# Mutating a minibinder against an archaeal ribonuclease P protein

The target was ribonuclease P protein component 2 from a Candidatus Woesearchaeota archaeon.

Target sequence: MQKKTKIKVLTPTLREKKRYLVYSVDYFGNKASESLKLKNTMNKGLLDFLGTFGYASAGVMFIKGSGKKGILRVDRKHVDHVRTSLMTVKKIDSKDITIRCLGLSGSVNKANQIYESI

Starting binder, 68 residues: SAAQRALRRRRRELEAQIEHQASYPMDILDPEELEERLESAEVFLRKMRAVMEEHLRSEAARLGIPFQ

Co-folded model of the target and the binder:
Amino acid sequence: MQKKTKIKVLTPTLREKKRYLVYSVDYFGNKASESLKLKNTMNKGLLDFLGTFGYASAGVMFIKGSGKKGILRVDRKHVDHVRTSLMTVKKIDSKDITIRCLGLSGSVNKANQIYESI
Amino acid sequence: SAAQRALRRRRRELEAQIEHQASYPMDILDPEELEERLESAEVFLRKMRAVMEEHLRSEAARLGIPFQ
Repeated sequence: MQKKTKIKVLTPTLREKKRYLVYSVDYFGNKASESLKLKNTMNKGLLDFLGTFGYASAGVMFIKGSGKKGILRVDRKHVDHVRTSLMTVKKIDSKDITIRCLGLSGSVNKANQIYESI
Repeated sequence: SAAQRALRRRRRELEAQIEHQASYPMDILDPEELEERLESAEVFLRKMRAVMEEHLRSEAARLGIPFQ
């Protein structure tokens, strides 16, 4: 049995292996697409850019979203890979779009706060 | 070759996309993320170009052509 001094030197962000990436979609005044259509388009862009292995390694999970904004959970070490991949997604339903990565947090609660503020 | 020309076009396209996005780096970071990640337009460009080079190198390998 060991005696331990209780040390709380914890920021959840430093210990989390996942990050929550908050994005928005600019439709340039056109009508937004449905959330499922956007999700499928984003997944295709991620797979096309990262490849099957790279996509799997990035650990992408769609946490929530609409056709205009959302939150992805991503492995900490692949945030920039995912950000870059999303920049290559230029069209949905023949409409021009831009996906902007606006926020990042290791906490889902803080990611939700960012999501609500945009 | 046609493959090499396609790869150069892809590079130019990606570079243009990265430059366009440089005016929109991440604006809202959890304070804990700021210590781990410092984000300015210059830092953003450097990071995204590194990812772009990795991607293009992988594409060249997949196409069986020299990465340039």

Every structure and effect described here came from computer prediction, and none was measured.

## Step 1: H55V

Predicted affinity fell with H55V. In the binder's second helix, H55 had rested against target F49 and hydrogen-bonded to its backbone. Valine is shorter and has no side-chain group for such a bond, and the mutant could not be placed reliably on the target. The starting design remained the template, the best design so far and the basis for the next mutation.

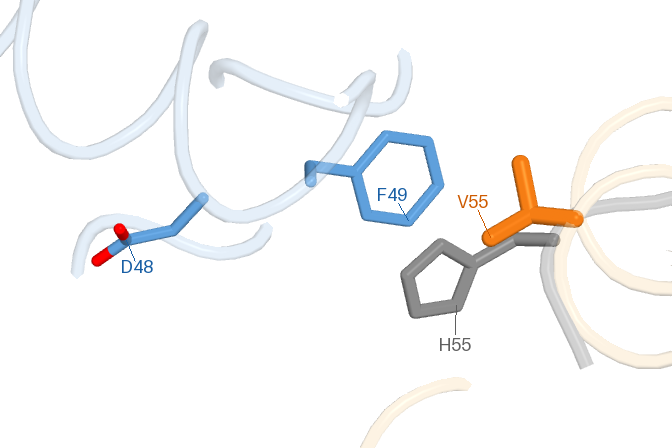
H55V beside target D48 and F49, with the old side chain in gray, the new one in orange and target residues in blue. The close-ups each come from a single predicted structure, whose polar contacts are dashed; the text goes by what most predictions agree on, which may be fewer bonds.

## Step 2: K47R

K47R was computed to be favorable and became part of the template. Like the lysine before it, this second-helix arginine lay against target D80. Its broad, positive tip may suit that acidic neighbor better. However, it also came near the target's positive R83, and binder I18 and F44 lost contacts with target M87 and R83 respectively, so the contacts did not clearly explain the gain.

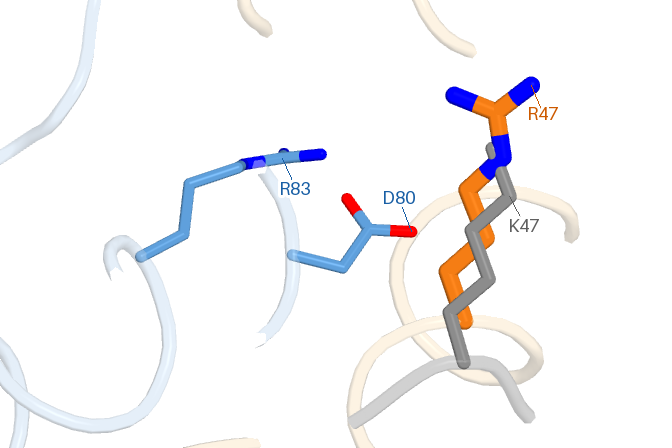
K47R with target D80 and R83.

## Step 3: L14Y/E36A

L14Y/E36A scored far below the template and was dropped. In the first helix, L14 had leaned on target F49; tyrosine kept that contact and also reached target T88. Binder loop position 36 had no consistent partner before or after.

The binder shifted, forming salt bridges to target K90, K110 and D80, while its M48 came away from D80. The bulkier ring may have forced the move, but neither mutation was tested alone.

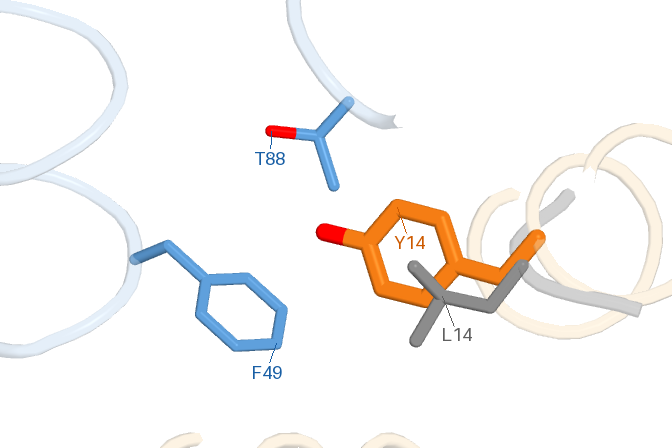
L14Y with target F49 and T88.

## Step 4: Q17R/M48V

The pair Q17R/M48V was predicted to diminish binding and was not kept. Arginine at first-helix position 17 touched target K90 as glutamine had, now setting one positive residue beside another. In the second helix, M48 had stretched across target D80, R83, T84 and M87, whereas the shorter valine reached only T84 and M87. Either the charge or the reduced coverage could have been responsible.

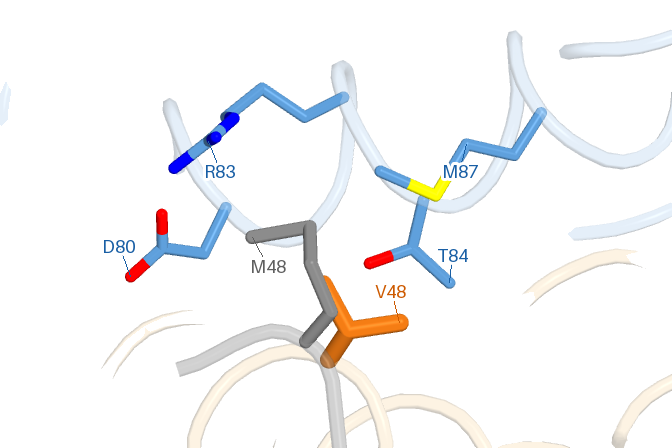
M48V with target D80, R83, T84 and M87.

## Step 5: R47S

With R47S, predicted affinity fell sharply, so the arginine stayed. Serine gave up the contact with target D80 and hydrogen-bonded to target H81 in a shifted pose. Nearby, binder F44, M48 and V51 lost their respective contacts with target M87, R83 and D80. A long, positive side chain here may help seat the whole second helix, something a small polar one apparently could not do.

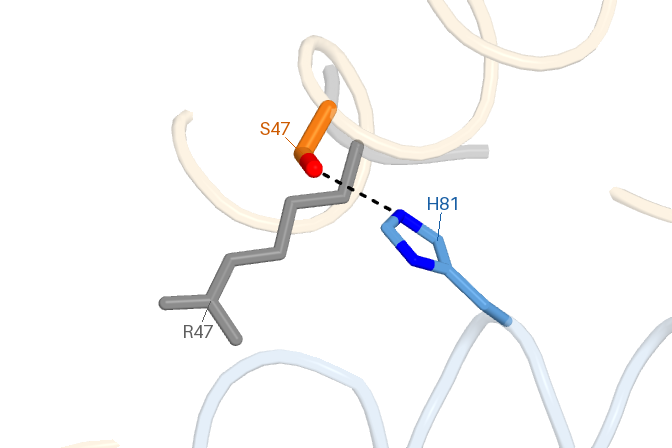
R47S near target H81, with the old binder overlaid on the new pose.

## Step 6: Y24F/M48Y

Y24F/M48Y was computed to be strongly unfavorable and was discarded. In the binder's loop, Y24 had lain against target R100 and hydrogen-bonded to it, and phenylalanine lacks the hydroxyl for that bond. M48Y put a rigid ring where a flexible chain had fitted among target D80, R83, T84 and M87. No dependable bound arrangement emerged, and the two possible causes could not be separated.

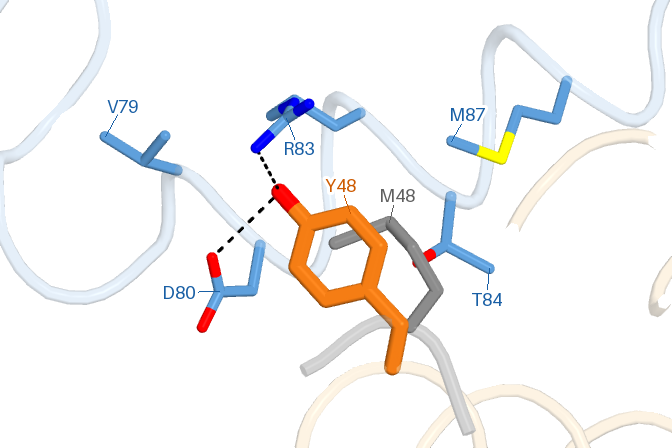
M48Y with target V79, D80, R83, T84 and M87.

## Step 7: V51I

V51I scored below the template, which kept its valine. In the second helix, both side chains touched target F49, D80, H81 and T84, so the extra carbon found no new partner. Meanwhile, binder E54 lost its hydrogen bond to target H81, and binder F44 and M48 lost contact with target M87 and D80 respectively. Despite a few gains elsewhere, this suggested a site that valine already filled.

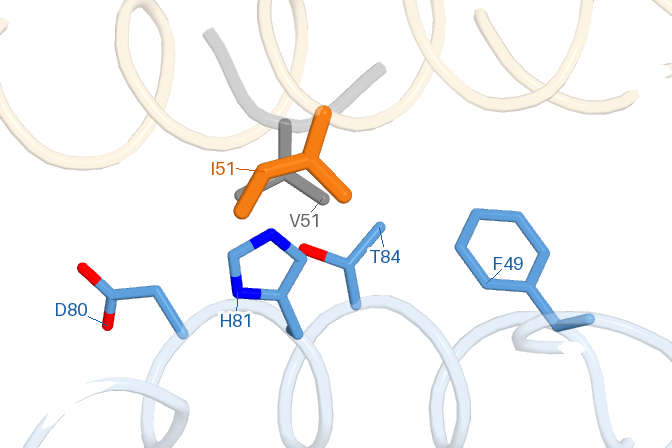
V51I with target F49, D80, H81 and T84.

## Step 8: H55I

H55I lowered predicted affinity and was set aside. Isoleucine preserved the contact with target F49 but could not replace histidine's hydrogen bond to that residue's backbone. Both aliphatic replacements, valine and isoleucine, had now fared worse, which suggested that this position benefited from a polar ring as well as from nonpolar contact.

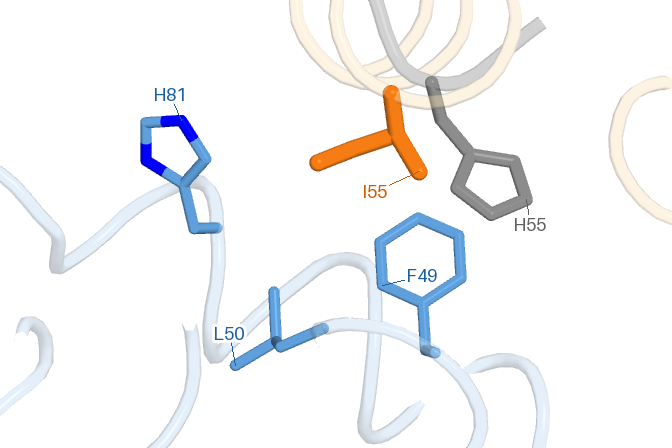
H55I with target F49, L50 and H81.

## Step 9: H20E

Predicted affinity rose with H20E, and the mutation joined K47R in the template. Histidine at this first-helix position had only grazed target T98. Glutamate formed a salt bridge with target K90 instead. The likely benefit was that a nearly idle position now supplied a complementary charge, at no evident cost to the other contacts.

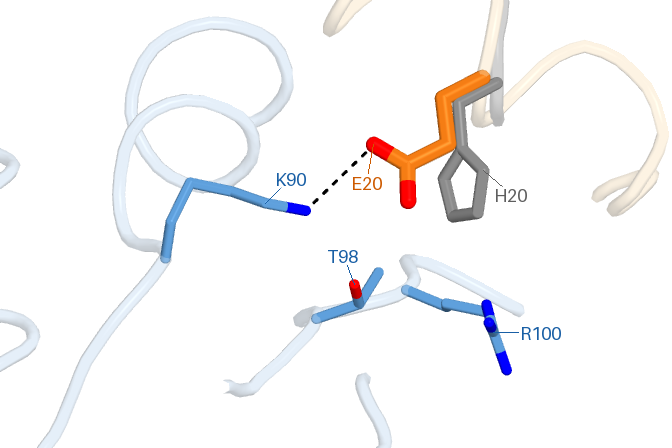
H20E with target K90, T98 and R100.

## Step 10: E39Q

E39Q was predicted to diminish binding greatly and was rejected. The binder's loop residue E39 had formed a salt bridge with target R83. Glutamine, similar in size but neutral, held no lasting contact with the target, and binder F44 traded target M87 for R83. With shape so little changed, the lost negative charge was the most plausible cause.

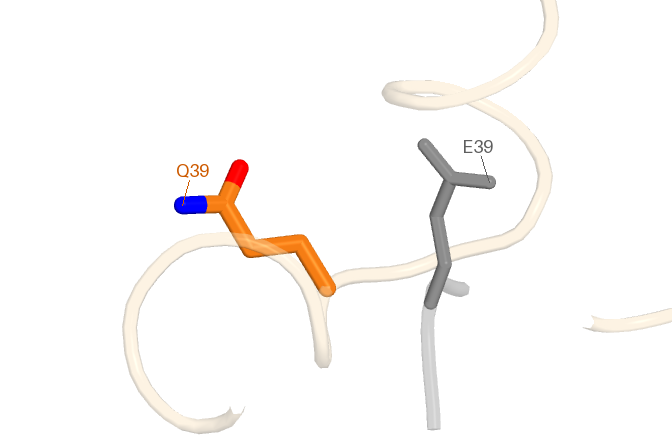
E39Q, with the old binder overlaid on the new pose and no target residue near enough to draw.

## Step 11: L29N

L29N scored about level with the template, and the leucine was retained. In the binder's loop, L29 had made a backbone hydrogen bond with target L104 and touched target S105, K110 and I114. Asparagine kept the L104 bond and the K110 contact, lost I114, and added backbone bonds to S105 and G106 of the target. Binder D30 and E32 also formed salt bridges with target R19. The polar gains may have roughly offset the lost nonpolar contact.

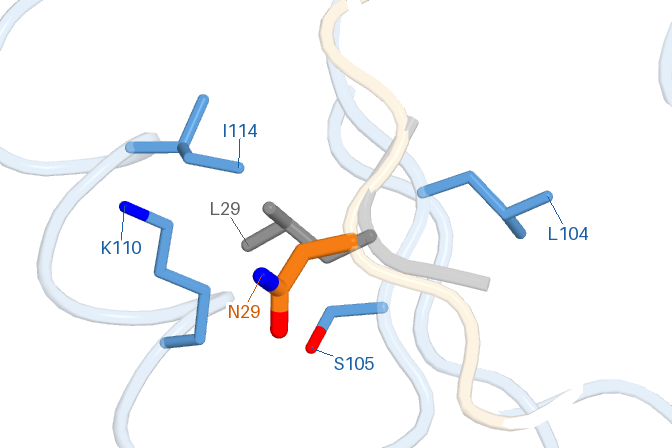
L29N with target L104, S105, K110 and I114.

## Step 12: Q21G

Q21G was computed to be unfavorable and went no further. From the first helix, Q21 had pressed against target M87 and hydrogen-bonded to the backbone of target I99. Glycine lost that bond and scarcely reached M87. New contacts from binder Q17, I18 and R37 apparently did not make up for a side chain that linked to both a helix and a strand of the target.

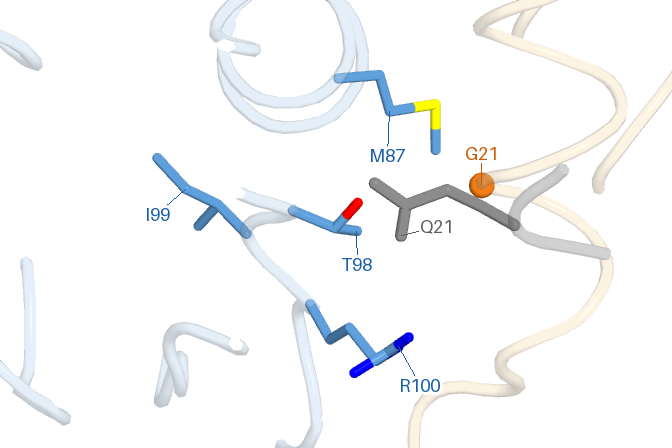
Q21G with target M87, T98, I99 and R100.

## Step 13: V51I

Tried on the template that now carried E20, V51I again reduced predicted affinity and was left out. Isoleucine touched the same target residues as valine: F49, D80, H81 and T84. Binder F44 once more lost target M87, and this time binder R47 lost target D80, which formed a salt bridge with binder R37. The repeat supported the idea that extra bulk here unsettled its neighbors.

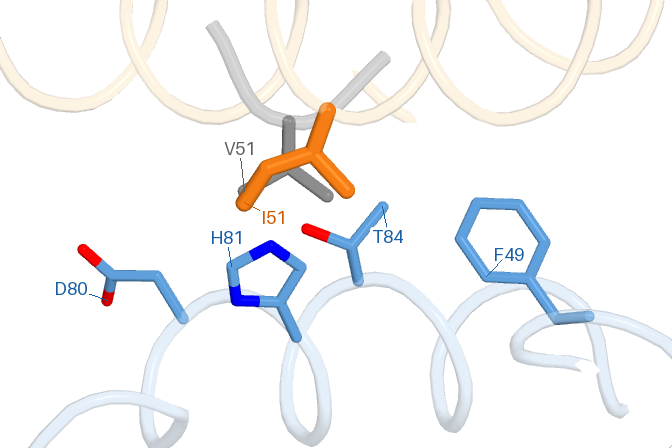
V51I among target F49, D80, H81 and T84.

## Step 14: M26N/M48D

Predicted affinity dropped steeply for M26N/M48D, leaving the template unchanged. The binder's loop residue M26 had nestled between target R83 and the strand running from C101 to L104, while M48 had covered the target helix. Both became shorter and polar, and no trustworthy complex was predicted. Burying such groups is costly without good partners, and D48 would also have faced the target's acidic D80. Each mutation's share was unknown.

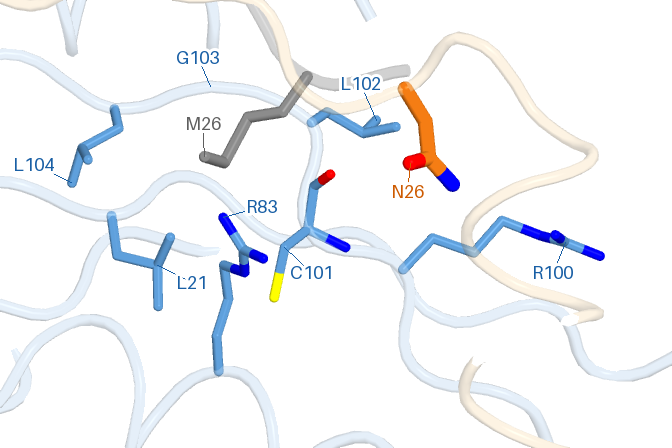
M26N with target L21, R83, R100, C101, L102, G103 and L104.

## Step 15: M26E

On its own, M26E scored far below the template and was abandoned. Glutamate maintained none of methionine's contacts, even with the positive target R83. The binder shifted, and its D27 and L29 lost their backbone hydrogen bonds to the target strand at L102 and L104. Methionine therefore seemed to be a nonpolar anchor that held the loop in place for strand pairing, a reading that also fitted the asparagine result.

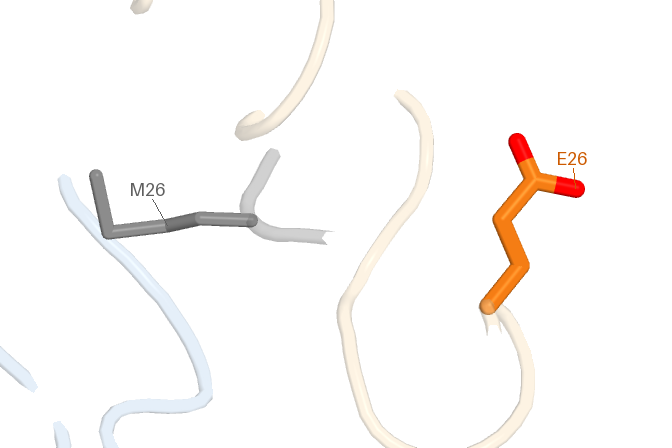
M26E, with the old binder superimposed on the new pose and no target residue within drawing range.

## Step 16: E32V/R47F

E32V/R47F was computed to be highly unfavorable and was not adopted. In the template, the binder's loop residue E32 had touched target L14, and binder R47 had lain against target D80. With both charged residues made hydrophobic, the binder's position became uncertain. Losing the positive side chain beside D80 would be consistent with the serine result, though E32V could also have contributed.

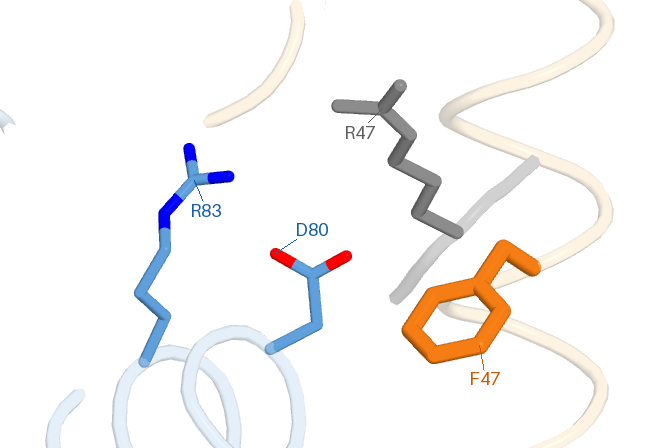
R47F with target D80 and R83.

## Step 17: D27K/P31V

D27K/P31V was predicted to boost binding, and both loop mutations entered the template. Despite the charge reversal, binder position 27 kept its backbone hydrogen bonds with target L102 and L104. P31 had lacked a regular partner, whereas valine settled against target G106 and S107.

Binder L29 exchanged packing on target S105 for a backbone hydrogen bond to it, and the backbone of binder D30 bonded to target K110. Removing proline's constraint may have let the loop fit more closely, but the gain belonged to the pair.

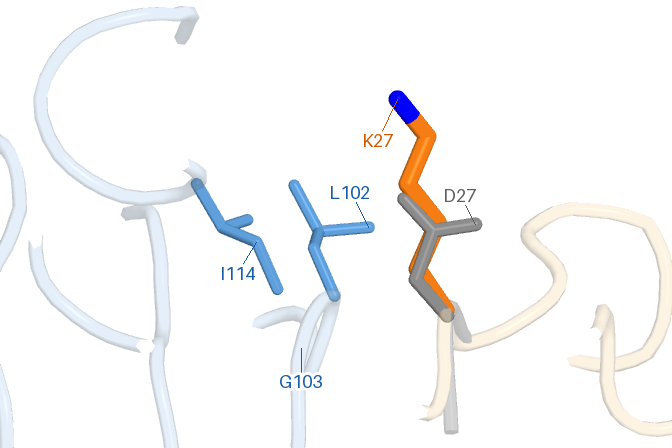
D27K with target L102, G103 and I114.

## Step 18: Q17G

Q17G brought a large fall in predicted affinity and was not carried forward. In this template, Q17 had only brushed target M87, T88 and K90, and glycine still brushed M87, so direct contacts explained little.

Elsewhere, binder E20 switched its salt bridge from target K90 to R100, while binder Y24 and L29 lost their hydrogen bonds to target R100 and L104 respectively. Glycine tends to destabilize helices, and a looser first helix may have disturbed these interactions.

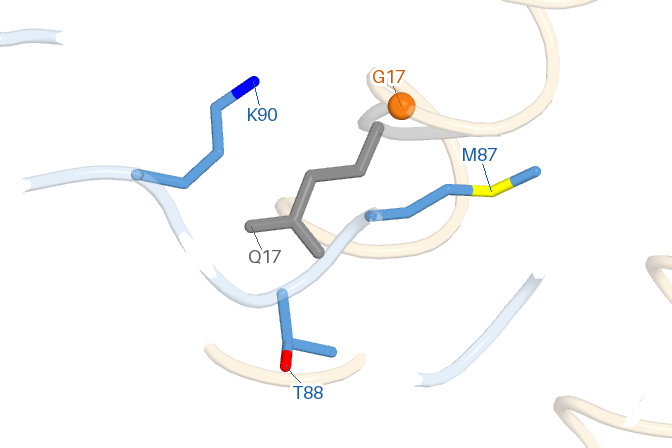
Q17G with target M87, T88 and K90.

## The resulting design

The best design was the template from step 17, carrying H20E/D27K/P31V/K47R. It scored far above the starting binder, and its interface was predicted with confidence.

Its sequence: SAAQRALRRRRRELEAQIEEQASYPMKILDVEELEERLESAEVFLRRMRAVMEEHLRSEAARLGIPFQ

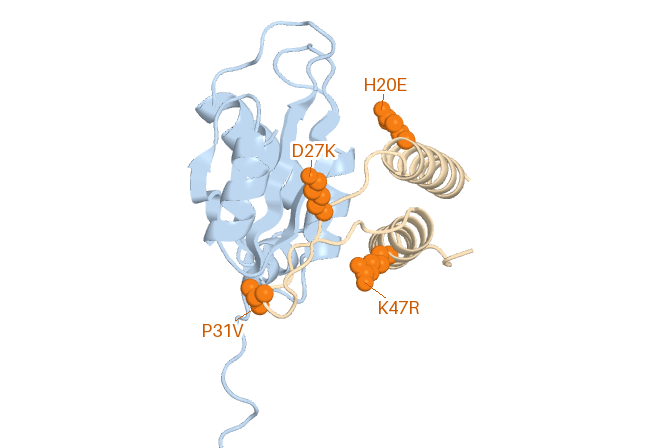
The whole complex, with the target in pale blue, the binder in pale orange and the side chains that differ from the start as orange spheres.

## What this target wants from a binder

Along the target strand from C101 to L104, the predictions favored a nonpolar methionine at binder position 26, followed by backbone pairing from positions 27 and 29. Those two positions accepted quite different side chains, and K27 with V31 improved the modelled fit. Binder Q21 and Y24 supplied hydrogen bonds to the target's I99 backbone and R100, although Y24 was never changed alone.

Across target F49 and the helix spanning D80 to M87, the predictions favored valine over isoleucine at binder position 51 and a hydrogen-bonding histidine at 55. Leucine at 14 and methionine at 48 looked best left in place, though that evidence came only from paired mutations. The preferred charges were glutamate at binder positions 20 and 39, facing target K90 and R83, and arginine at 47, beside target D80.

The predictions argued against polar replacements for binder M26, neutralizing E39, a small residue at 47, extra bulk at 51, aliphatic residues at 55, and glycine at first-helix positions 17 and 21, even where the original side chain hardly met the target.